Notebook: a nanobody against a bacterial DUF4202 domain-containing protein

The only tryptophan in the target's binding site has an arginine right beside it in the chain, so one spot offers both a broad aromatic surface and a positive charge. The target is a DUF4202 domain-containing protein from Bacteria, and the binder is a nanobody.

Target sequence: MTSSRLTAVLCAIDKINSEDPNQTLVNGHPQANELLYGQYMTSCLEQYFPQSNELLQIAVRAQHIKRWDLKRTEFDEGKAGYYQWRISQGKFHAELTKSLMLENDYSEHEAELTACILRKEQLKTNANTQTLEDVACLVFLQYYFDAFAAKYTEADNEAKIIRIVKKTWGKMSARGHEIALSLTLPNHLATLVGKALAD

Starting nanobody: QVQLQESGGGLVQAGGSLRLSCAASGSFLRGIQVGWYRQAPGKQRELLASINSSGEAAYADSVKDRFTISRDNAKNTVYLQINSLKPEDTAVYYCNSLDFEEDFGFDTYWGQGTQVTVSS

Modelled complex:
């Protein structure tokens, strides 16, 4: 049974994400991209990590909260600008989520723990941060990899795709790997995963 | 960065057709997803059709029998053929692109829009 403070924060996140101008067609109906992403994240968490606490449930729903608002073009081109943008996104998501939690009867400590998860702090020692990473990787493989891989469809690019699969696989826990192998993946993704795991 | 330019809008009689173009500059559309949206006065922007890099198209139920999206990667252009136009199709039409990144994010780019006006 979901607590009323948890429900209030999840609804606040969804209300914000429903305003995403970027959309995807699902069964003929447009849906806001970051709302859909948050739903995929929650569904994955509930299905494969059903004992997750409220803070992790908030973190997975909020990982991309209002992501469209801080644009990549506001940062310098090149690798350094990309990393600055990525760091700024993590801070933005964490601080916005923290404020929503404080407005809905979560303590400062609980909100800061959630913010730490969202910033991916203490990945090696915080099981909740690792589970967030597992869920994000699983959602990427299940729902977004085909679109990403399509950028690299020529033969010279297969090695790049395999490297990215290896990197994604390396981010996950043993539990994440077990789940990923249980997914029904498109045949070409399953082939690329097989190649990446073979070395 | 991708810069997108829509064209092909204009004034057309009900029942008519237009072909909208979304031309990219600065980088190639190959490997990215493109969507066509519209925004009528006082309403939110809505996605009408999308096409992925493989050429697979999806359509909103509201337009799927009248609109066709296609892409020409050699010309770095995506098209929206809009047929059997009705006055309620009057809107500014926008294209956008989604470029997925390896860190589970994506960049989005929008064009400036092209006006379509359908007279009765």
């Amino acid at each position: 049974m979901t607590s009323s403070r948890l429900t209030a924060v999840l609804c606040a996140i969804d209300k914000i994400n429903s305003e995403d101008p970027n959309q995807t067609l699902v069964n003929g109906h447009p849906q806001a991209n970051e709302l859909l992403y948050g739903q995929y994240m929650t569904s994955c968490l509930e299905q494969y990590f059903p004992q997750s606490n409220e803070l992790l449930q908030i973190a997975v729903r909020a990982q991309h909260i209002k992501r469209w608002d801080l644009k990549r073009t506001e940062f310098d081109e090149g690798k350094a600008g990309y990393y600055q943008w990525r760091i700024s996104q993590g801070k933005f998501h964490a601080e916005l989520t923290k404020s929503l939690m404080l407005e809905n009867d979560y303590s400062e400590h609980e909100a800061e723990l959630t913010a730490c998860i969202l910033r991916k702090e203490q990945l090696k020692t915080n099981a909740n941060t690792q589970t967030l990473e597992d869920v994000a990787c699983l959602v990427f493989l299940q729902y977004y990899f085909d679109a990403f891989a399509a950028k690299y469809t020529e033969a010279d690019n297969e090695a790049k795709i395999i490297r990215i699969v290896k990197k994604t696989w390396g981010k996950m826990s043993a539990r994440g790997h077990e789940i990923a192998l249980s997914l029904t993946l498109p045949n070409h993704l399953a082939t690329l995963v097989g190649k990446a795991l073979a070395d | 960065q991708v810069q997108l330019q829509e064209s092909g809008g204009g004034l057309v009689q009900a029942g008519g057709s237009l072909r909208l173009s979304c031309a990219a500059s600065g980088s190639f559309l190959r490997g990215i997803q493109v969507g066509w949206y519209r925004q009528a006065p006082g309403k939110q922007r809505e996605l009408l059709a999308s096409i992925n890099s493989s050429g697979e198209a999806a359509y909103a139920d509201s337009v799927k029998d009248r609109f066709t999206i296609s892409r020409d990667n050699a010309k770095n252009t995506v098209y929206l053929q809009i047929n059997s136009l009705k006055p309620e199709d009057t809107a500014v039409y926008y294209c956008n692109s989604l470029d997925f990144e390896e860190d589970f994010g994506f960049d989005t780019y929008w064009g400036q829009g092209t006006q379509v006006t359908v007279s009765s």

Numbers run straight along each chain shown, not by an antibody scheme. The tryptophan is target Trp85, and its neighbour is Arg86. Arg67, Lys151, Lys167 and Lys171 add more positive charge to the target's surface, while Ala136, Cys137, Phe140, Tyr144 and Phe148 offer a hydrophobic patch. A strand, Gln23 to Leu25, lies within reach of the nanobody's framework.

In the starting model CDR3 makes most of the contacts. Its Asp99 pairs with target Lys151, Asp103 with Arg86 and Lys171, and Phe104 sits on the hydrophobic patch. Framework residues Tyr37, Arg45 and Leu47 hold the strand. Structures and outcomes here are all computed; no experiment has checked them. Each variant is compared with the template, meaning the best design so far.

Trial 1. S50W + E102W puts a tryptophan in CDR2 and another in CDR3. In the template, Ser50 only grazes target Leu25, while Glu102 rests on Phe148 and forms a salt bridge with Lys167. The pair is predicted to diminish binding by a wide margin, so the template stands. Trp50 now packs against Leu25, and Trp102 spreads over Phe140, Phe148, Ile164, Lys167, Thr168 and Lys171, with a hydrogen bond to Thr168. Extra contact does not rescue the variant; losing a negative charge beside Lys167 may be part of the cost, though the two swaps are not separated.

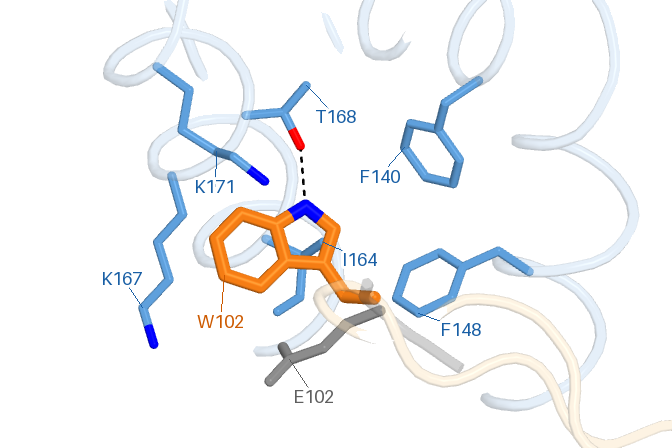
Close-up of E102W with target residues Phe140, Phe148, Ile164, Lys167, Thr168 and Lys171; the old side chain is gray, the new one orange and the target's residues blue. Only one of the repeated predictions is pictured each time, with dashes for its possible hydrogen bonds; the description keeps to bonds found in a majority of the models.

Trial 2. F100L + E101G changes two neighbours in CDR3. Phe100 packs against target Ala147 and Phe148, and its backbone hydrogen-bonds to Lys151; Glu101 makes only slight contact with Tyr82 and Phe148. This variant comes out ahead in the prediction and becomes the new template, carrying both swaps. Leu100 keeps the backbone bond and now meets Phe140, Tyr144 and Phe148, while Gly101 touches nothing steadily. Elsewhere, binder Asp107 gains a salt bridge with Arg67. Leucine is still hydrophobic, which plausibly suits this patch, but the gain cannot be assigned to either swap.

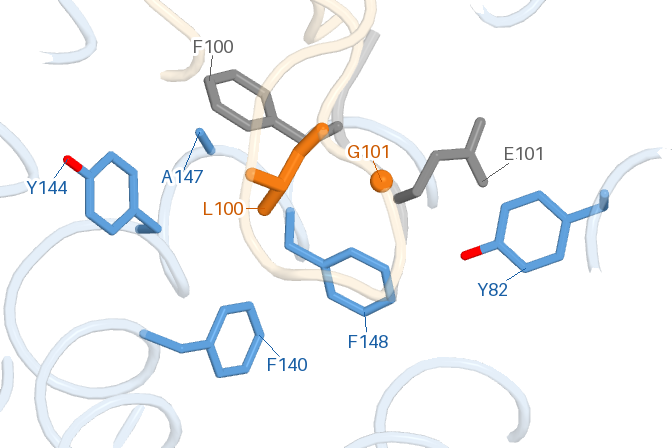
Close-up of F100L and E101G with target residues Tyr82, Phe140, Tyr144, Ala147 and Phe148.

Trial 3. S53Q + D103N pairs a CDR2 swap with one in CDR3. Ser53 brushes target Asp146, Ala147 and Ala150. Asp103 now forms a salt bridge with Arg67, lies against Arg86 and makes a backbone hydrogen bond to His64. The predicted effect is negative, and the template is kept. Gln53 packs on Ala150; Asn103 hydrogen-bonds to Arg67 and lies against Trp85 and Arg86, but the salt bridge from Asp107 to Arg67 also disappears. Asparagine has no charge to offer an arginine, a likely contributor to the loss.

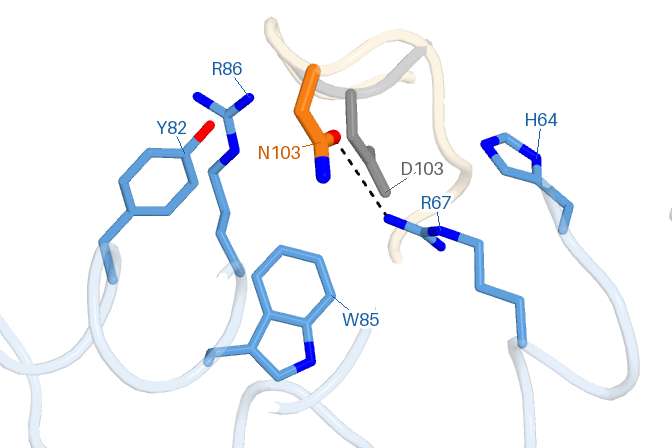
Close-up of D103N with target residues His64, Arg67, Tyr82, Trp85 and Arg86.

Trial 4. A58G + L98K trims a CDR2 side chain and places a charge at the start of the CDR3 contacts. Ala58 packs on target Leu25, and Leu98 on Asn22. The prediction shows essentially no change, so neither swap is carried forward. Gly58 barely reaches Leu25, while Lys98 finds a hydrogen bond to Thr24. One contact weakens as another appears, which may be why the result is level.

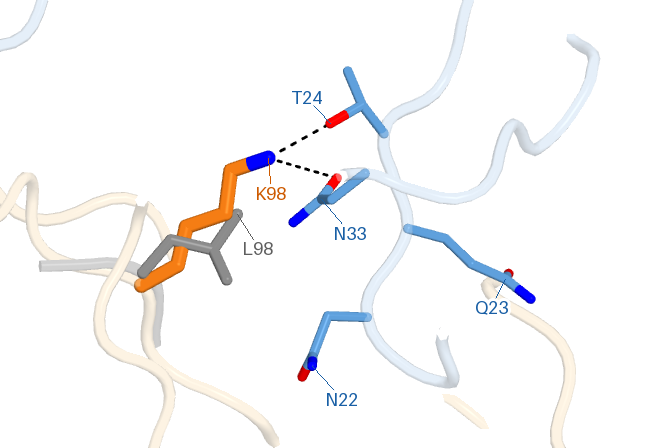
Close-up of L98K with target residues Asn22, Gln23, Thr24 and Asn33.

Trial 5. D103T + G105L alters two nearby CDR3 positions. Asp103 has its salt bridge to target Arg67, its contact with Arg86 and its backbone bond to His64; Gly105 only skims His64 and Arg67. The variant falls far behind in the prediction, and the template remains. Thr103 hydrogen-bonds to Tyr82 and Arg86, and Leu105 packs over Arg67, Trp85 and Arg86. Meanwhile Phe104 loses Ala136 and Cys137. Threonine's lack of charge probably hurts beside these arginines, but the share due to Leu105 is unknown.

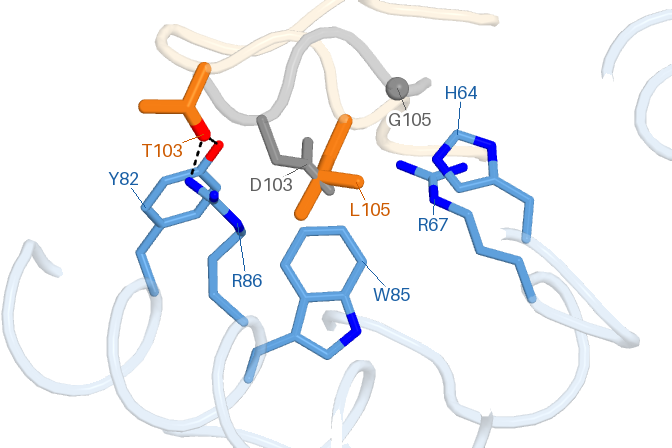
Close-up of D103T and G105L, the old binder laid onto the new pose, with target residues His64, Arg67, Tyr82, Trp85 and Arg86.

Trial 6. S54M + F106K joins a CDR2 swap to one late in CDR3. Ser54 barely meets target Asp146; Phe106 packs on Tyr144, and its backbone hydrogen-bonds to Arg67. Predicted binding stays about level, and the template is unchanged. Met54 makes only slight contact with Ala150. Lys106 lies against Trp85 but sits near the like charge of Lys151, and Leu100 loses Tyr144 and Phe148. The contacts do not explain why these losses carry no clear penalty.

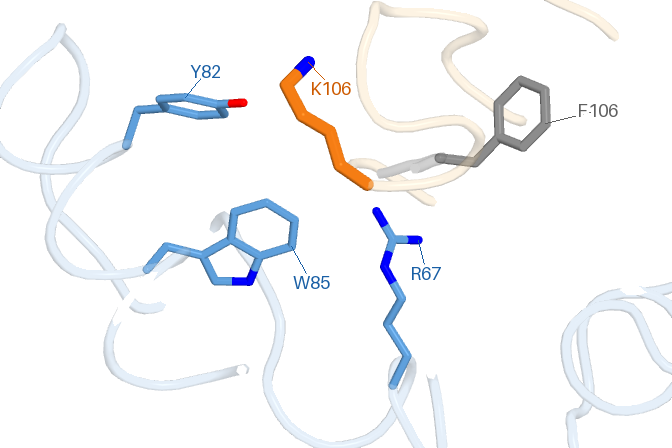
Close-up of F106K, the old binder laid onto the new pose, with target residues Arg67, Tyr82 and Trp85.

Trial 7. S54K + Y59V changes two CDR2 residues at the edge of the interface. Ser54 has a glancing contact with target Asp146, and Tyr59 has similar ones with Leu25 and Gly28. The computed outcome is a tie, so the template stays. Lys54 now packs on Ala150, Val59 touches the same two residues as lightly as before, and binder Arg45 gains a backbone bond to Gln23. Little contact was at stake at either position, which fits the flat result.

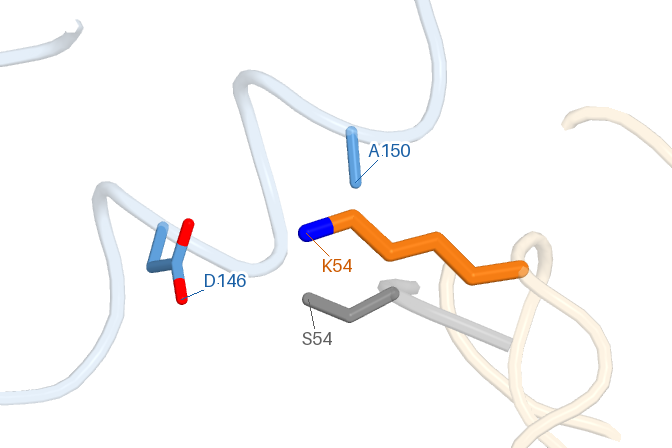
Close-up of S54K with target residues Asp146 and Ala150.

Trial 8. S53P + L98Q returns to two positions already visited. Ser53 brushes target Asp146, Ala147 and Ala150, while Leu98 packs on Asn22. The variant is predicted to boost binding and replaces the template, so Pro53 and Gln98 join Leu100 and Gly101. Pro53 packs on Ala150. The side chain of Gln98 hydrogen-bonds to the backbone of Gln23 and to Asn33, and binder Gln1 and Arg45 regain contacts with Thr73 and Gln23. Glutamine's polarity plausibly suits these polar partners, but Lys98 also found a hydrogen bond without a gain, and the credit here is shared with Pro53.

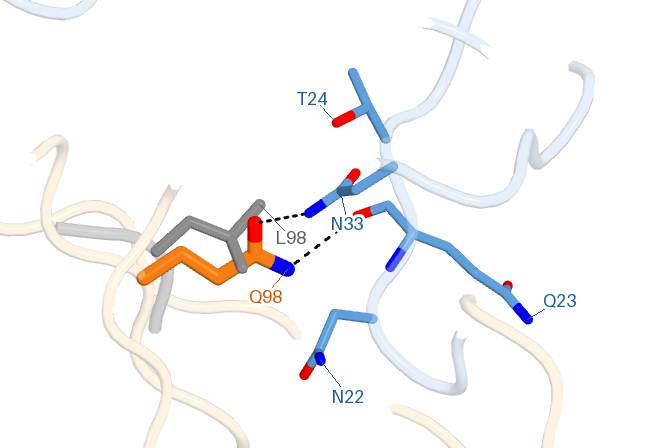
Close-up of L98Q with target residues Asn22, Gln23, Thr24 and Asn33.

Trial 9. S54G + L100F trims CDR2 and restores the original phenylalanine in CDR3. Ser54 now only grazes target Thr153; Leu100 packs on Phe140, Tyr144 and Phe148 and keeps its backbone bond to Lys151. No real difference is predicted, and the template is retained. Gly54 has no steady contact. Phe100 holds Phe140, Tyr144 and the backbone bond, while Asp107 loses its salt bridge with Arg67. Both residues are hydrophobic, which may be why this greasy patch accepts either.

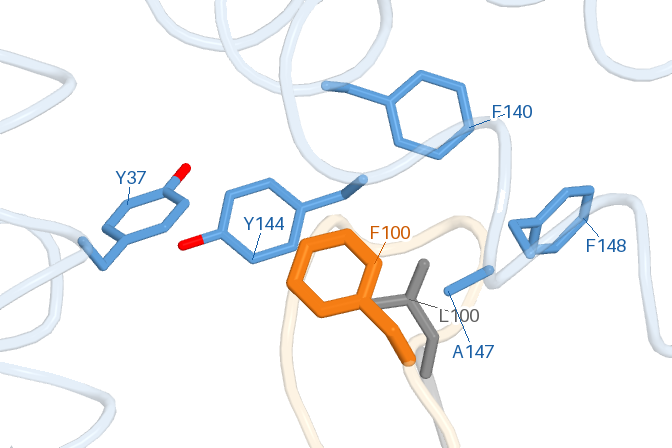
Close-up of L100F with target residues Tyr37, Phe140, Tyr144, Ala147 and Phe148.

Trial 10. D99N + F104Y makes two conservative CDR3 swaps. Asp99 forms a salt bridge with target Lys151, and Phe104 packs against Ala136, Cys137 and Phe140. The variant is predicted to match the template, which therefore stands. Asn99 keeps a hydrogen bond to Lys151, and Tyr104 holds all three hydrophobic contacts while adding a hydrogen bond to Thr168. The close match in size, with tyrosine still aromatic, probably preserves the fit.

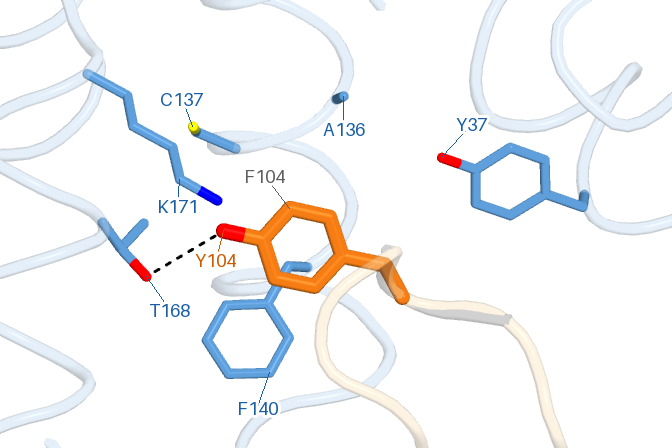
Close-up of F104Y with target residues Tyr37, Ala136, Cys137, Phe140, Thr168 and Lys171.

Trial 11. G31D + F106G adds a charge in CDR1 and removes a side chain in CDR3. Gly31 merely grazes target Lys151; Phe106 packs on Tyr144 and makes its backbone bond to Arg67. The variant comes out behind in the prediction, and neither swap is kept. Asp31 still only grazes Lys151, and Gly106 has no steady contact at all. Leu100 also loses Phe140 and Tyr144, and Gln98 loses Asn33. Glycine has no side chain to fill the space, a probable part of the loss.

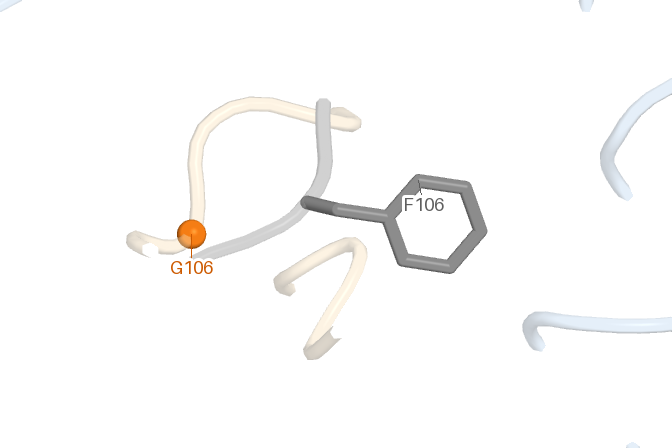
Close-up of F106G, the old binder laid onto the new pose, with no target residue close enough to be drawn.

Trial 12. G105R + T108I changes two CDR3 residues. Gly105 lightly touches target Glu34, His64 and Arg67, while Thr108 packs on Asn22 and hydrogen-bonds to it. The predicted effect is negative, so the template holds. Arg105 packs over Arg72, Tyr82 and Trp85, placing like charges close together at Arg72. Ile108 still packs on Asn22 but drops the hydrogen bond, and Asp103 loses its backbone bond to His64. Charge repulsion and isoleucine's lack of polarity are both plausible causes, not separated here.

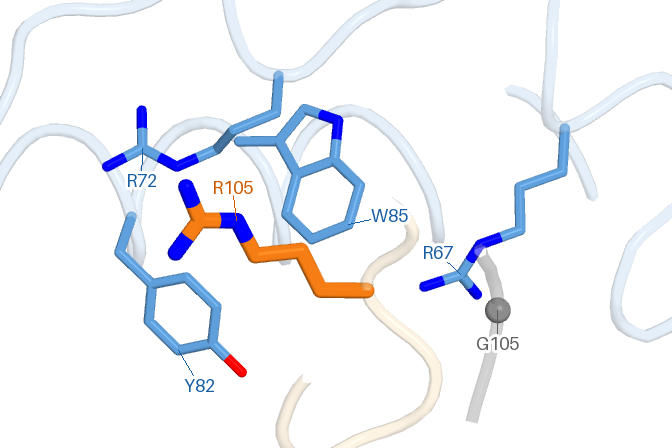
Close-up of G105R, the old binder laid onto the new pose, with target residues Arg67, Arg72, Tyr82 and Trp85.

Trial 13. T108M + Y109W enlarges two neighbours at the end of CDR3. Thr108 packs on and hydrogen-bonds to target Asn22, and Tyr109 packs on Thr73. Binding is predicted to weaken, leaving the template in place. Met108 keeps only the packing, and Trp109 scarcely meets Thr73. Asn96 and Gln98 lose their hydrogen bonds to Asn22 and Asn33. Methionine cannot replace threonine's polar contact, which may explain part of the drop.

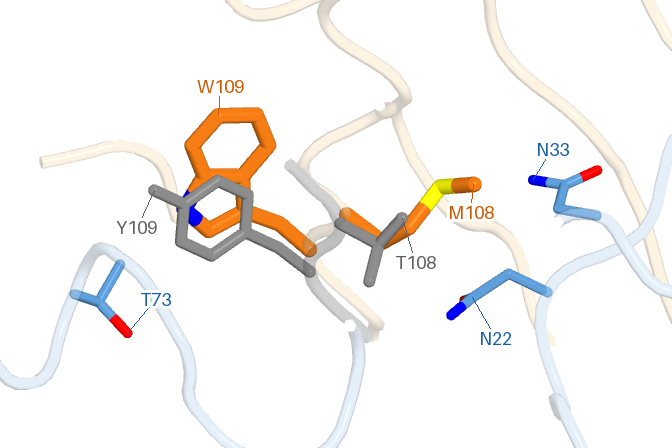
Close-up of T108M and Y109W with target residues Asn22, Asn33 and Thr73.

Trial 14. E102D + G105S makes two small CDR3 changes. Glu102 now makes only light contact with target Tyr82, Arg86, Ile164 and Lys171; Gly105 does the same with Glu34, His64 and Arg67. The variant falls behind in the prediction, and the template is kept. Asp102 grazes Lys160 and Ile164, while Ser105 gains a hydrogen bond to Arg67. Against that, Asp107 loses its salt bridge with Arg67, Asp103 its backbone bond to His64, and Phe104 its contact with Ala136. Losing the charged pair probably outweighs the new bond.

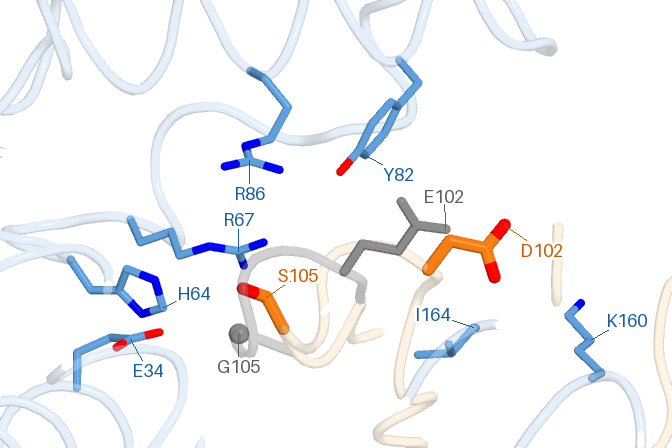
Close-up of E102D and G105S with target residues Glu34, His64, Arg67, Tyr82, Arg86, Lys160 and Ile164.

Trial 15. S50T + D103S combines a mild CDR2 swap with the loss of an acid in CDR3. Ser50 barely meets target Leu25; Asp103 has its salt bridge to Arg67, its packing on Arg86 and its backbone bond to His64. The model predicts weaker binding, so the template stays. Thr50 touches Leu25 as lightly as before, but Ser103 manages only a slight contact with Tyr82. A short, uncharged serine offers no salt bridge to arginine, the likeliest reason.

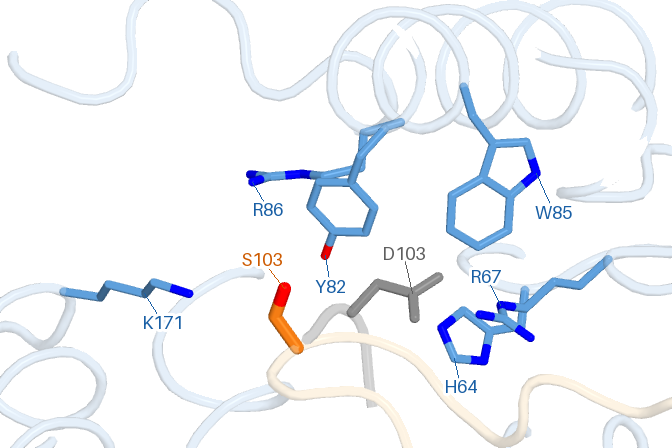
Close-up of D103S with target residues His64, Arg67, Tyr82, Trp85, Arg86 and Lys171.

Trial 16. G105P + D107Y alters two more CDR3 residues. Gly105 lightly touches target Glu34, His64 and Arg67, and Asp107 forms a salt bridge with Arg67. The predicted effect is negative, and the template is not replaced. Pro105 packs on Arg67, and Tyr107 covers Arg72, Tyr82 and Trp85. Asp103 shifts its salt bridge from Arg67 to Lys167, and Leu100 loses Phe140. Arg67 is thus left without either acidic partner, a plausible cost that the aromatic contacts do not repay.

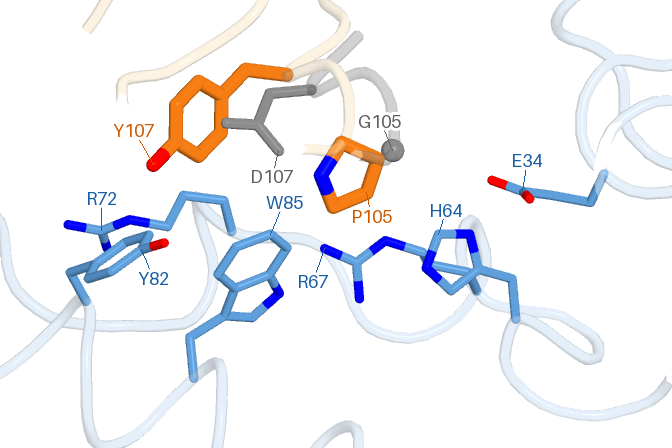
Close-up of G105P and D107Y with target residues Glu34, His64, Arg67, Arg72, Tyr82 and Trp85.

The overall best is the variant from trial 8, which carries S53P, L98Q, F100L and E101G. It is predicted to bind far better than the starting nanobody, with a confidently modelled interface.

Final nanobody: QVQLQESGGGLVQAGGSLRLSCAASGSFLRGIQVGWYRQAPGKQRELLASINPSGEAAYADSVKDRFTISRDNAKNTVYLQINSLKPEDTAVYYCNSQDLGEDFGFDTYWGQGTQVTVSS

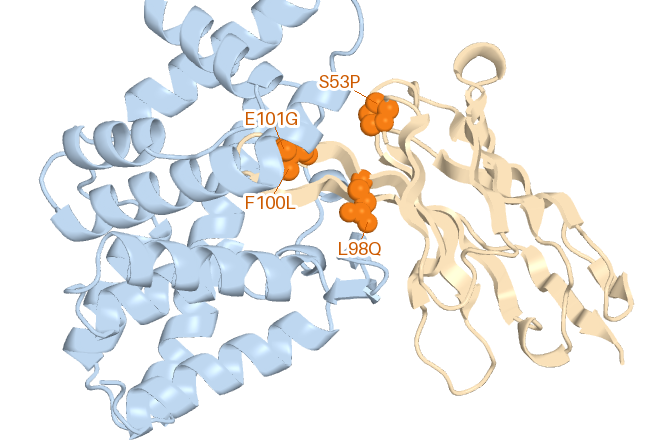
The whole final complex, with the target pale blue, the binder pale orange and the side chains that differ from the start shown as orange spheres.

What this target wants from a binder, as far as the predictions go, is acidic side chains against its arginines and hydrophobic ones against its helical patch. Binder position 103 gives the steadiest lesson: aspartate is favored beside Arg67 and Arg86, and asparagine, threonine and serine all fall behind, though each came with a second swap. Asp107 also appears worth keeping near Arg67. At position 99, facing Lys151, asparagine seems to serve as well as aspartate.

Position 100 accepts leucine or phenylalanine against Phe140 and Tyr144, and position 104 accepts phenylalanine or tyrosine beside Ala136, Cys137 and Phe140. Position 106 is less clear: lysine is tolerated, while glycine belongs to a losing pair. Near the strand, Gln98 is favored together with Pro53, and Thr108 suits Asn22 better than isoleucine or methionine appears to, again with partners involved.

The predictions advise against filling position 105. Leucine, arginine, serine and proline all sit in losing pairs, so glycine is the safer choice, although no trial isolates it. They also warn against tryptophans at positions 50 and 102 together, however much surface those cover. Position 54 tolerates methionine, lysine or glycine without clear benefit, so changes there promise little. Above all, new contacts are a poor bargain when they cost the charged pairs at Arg67.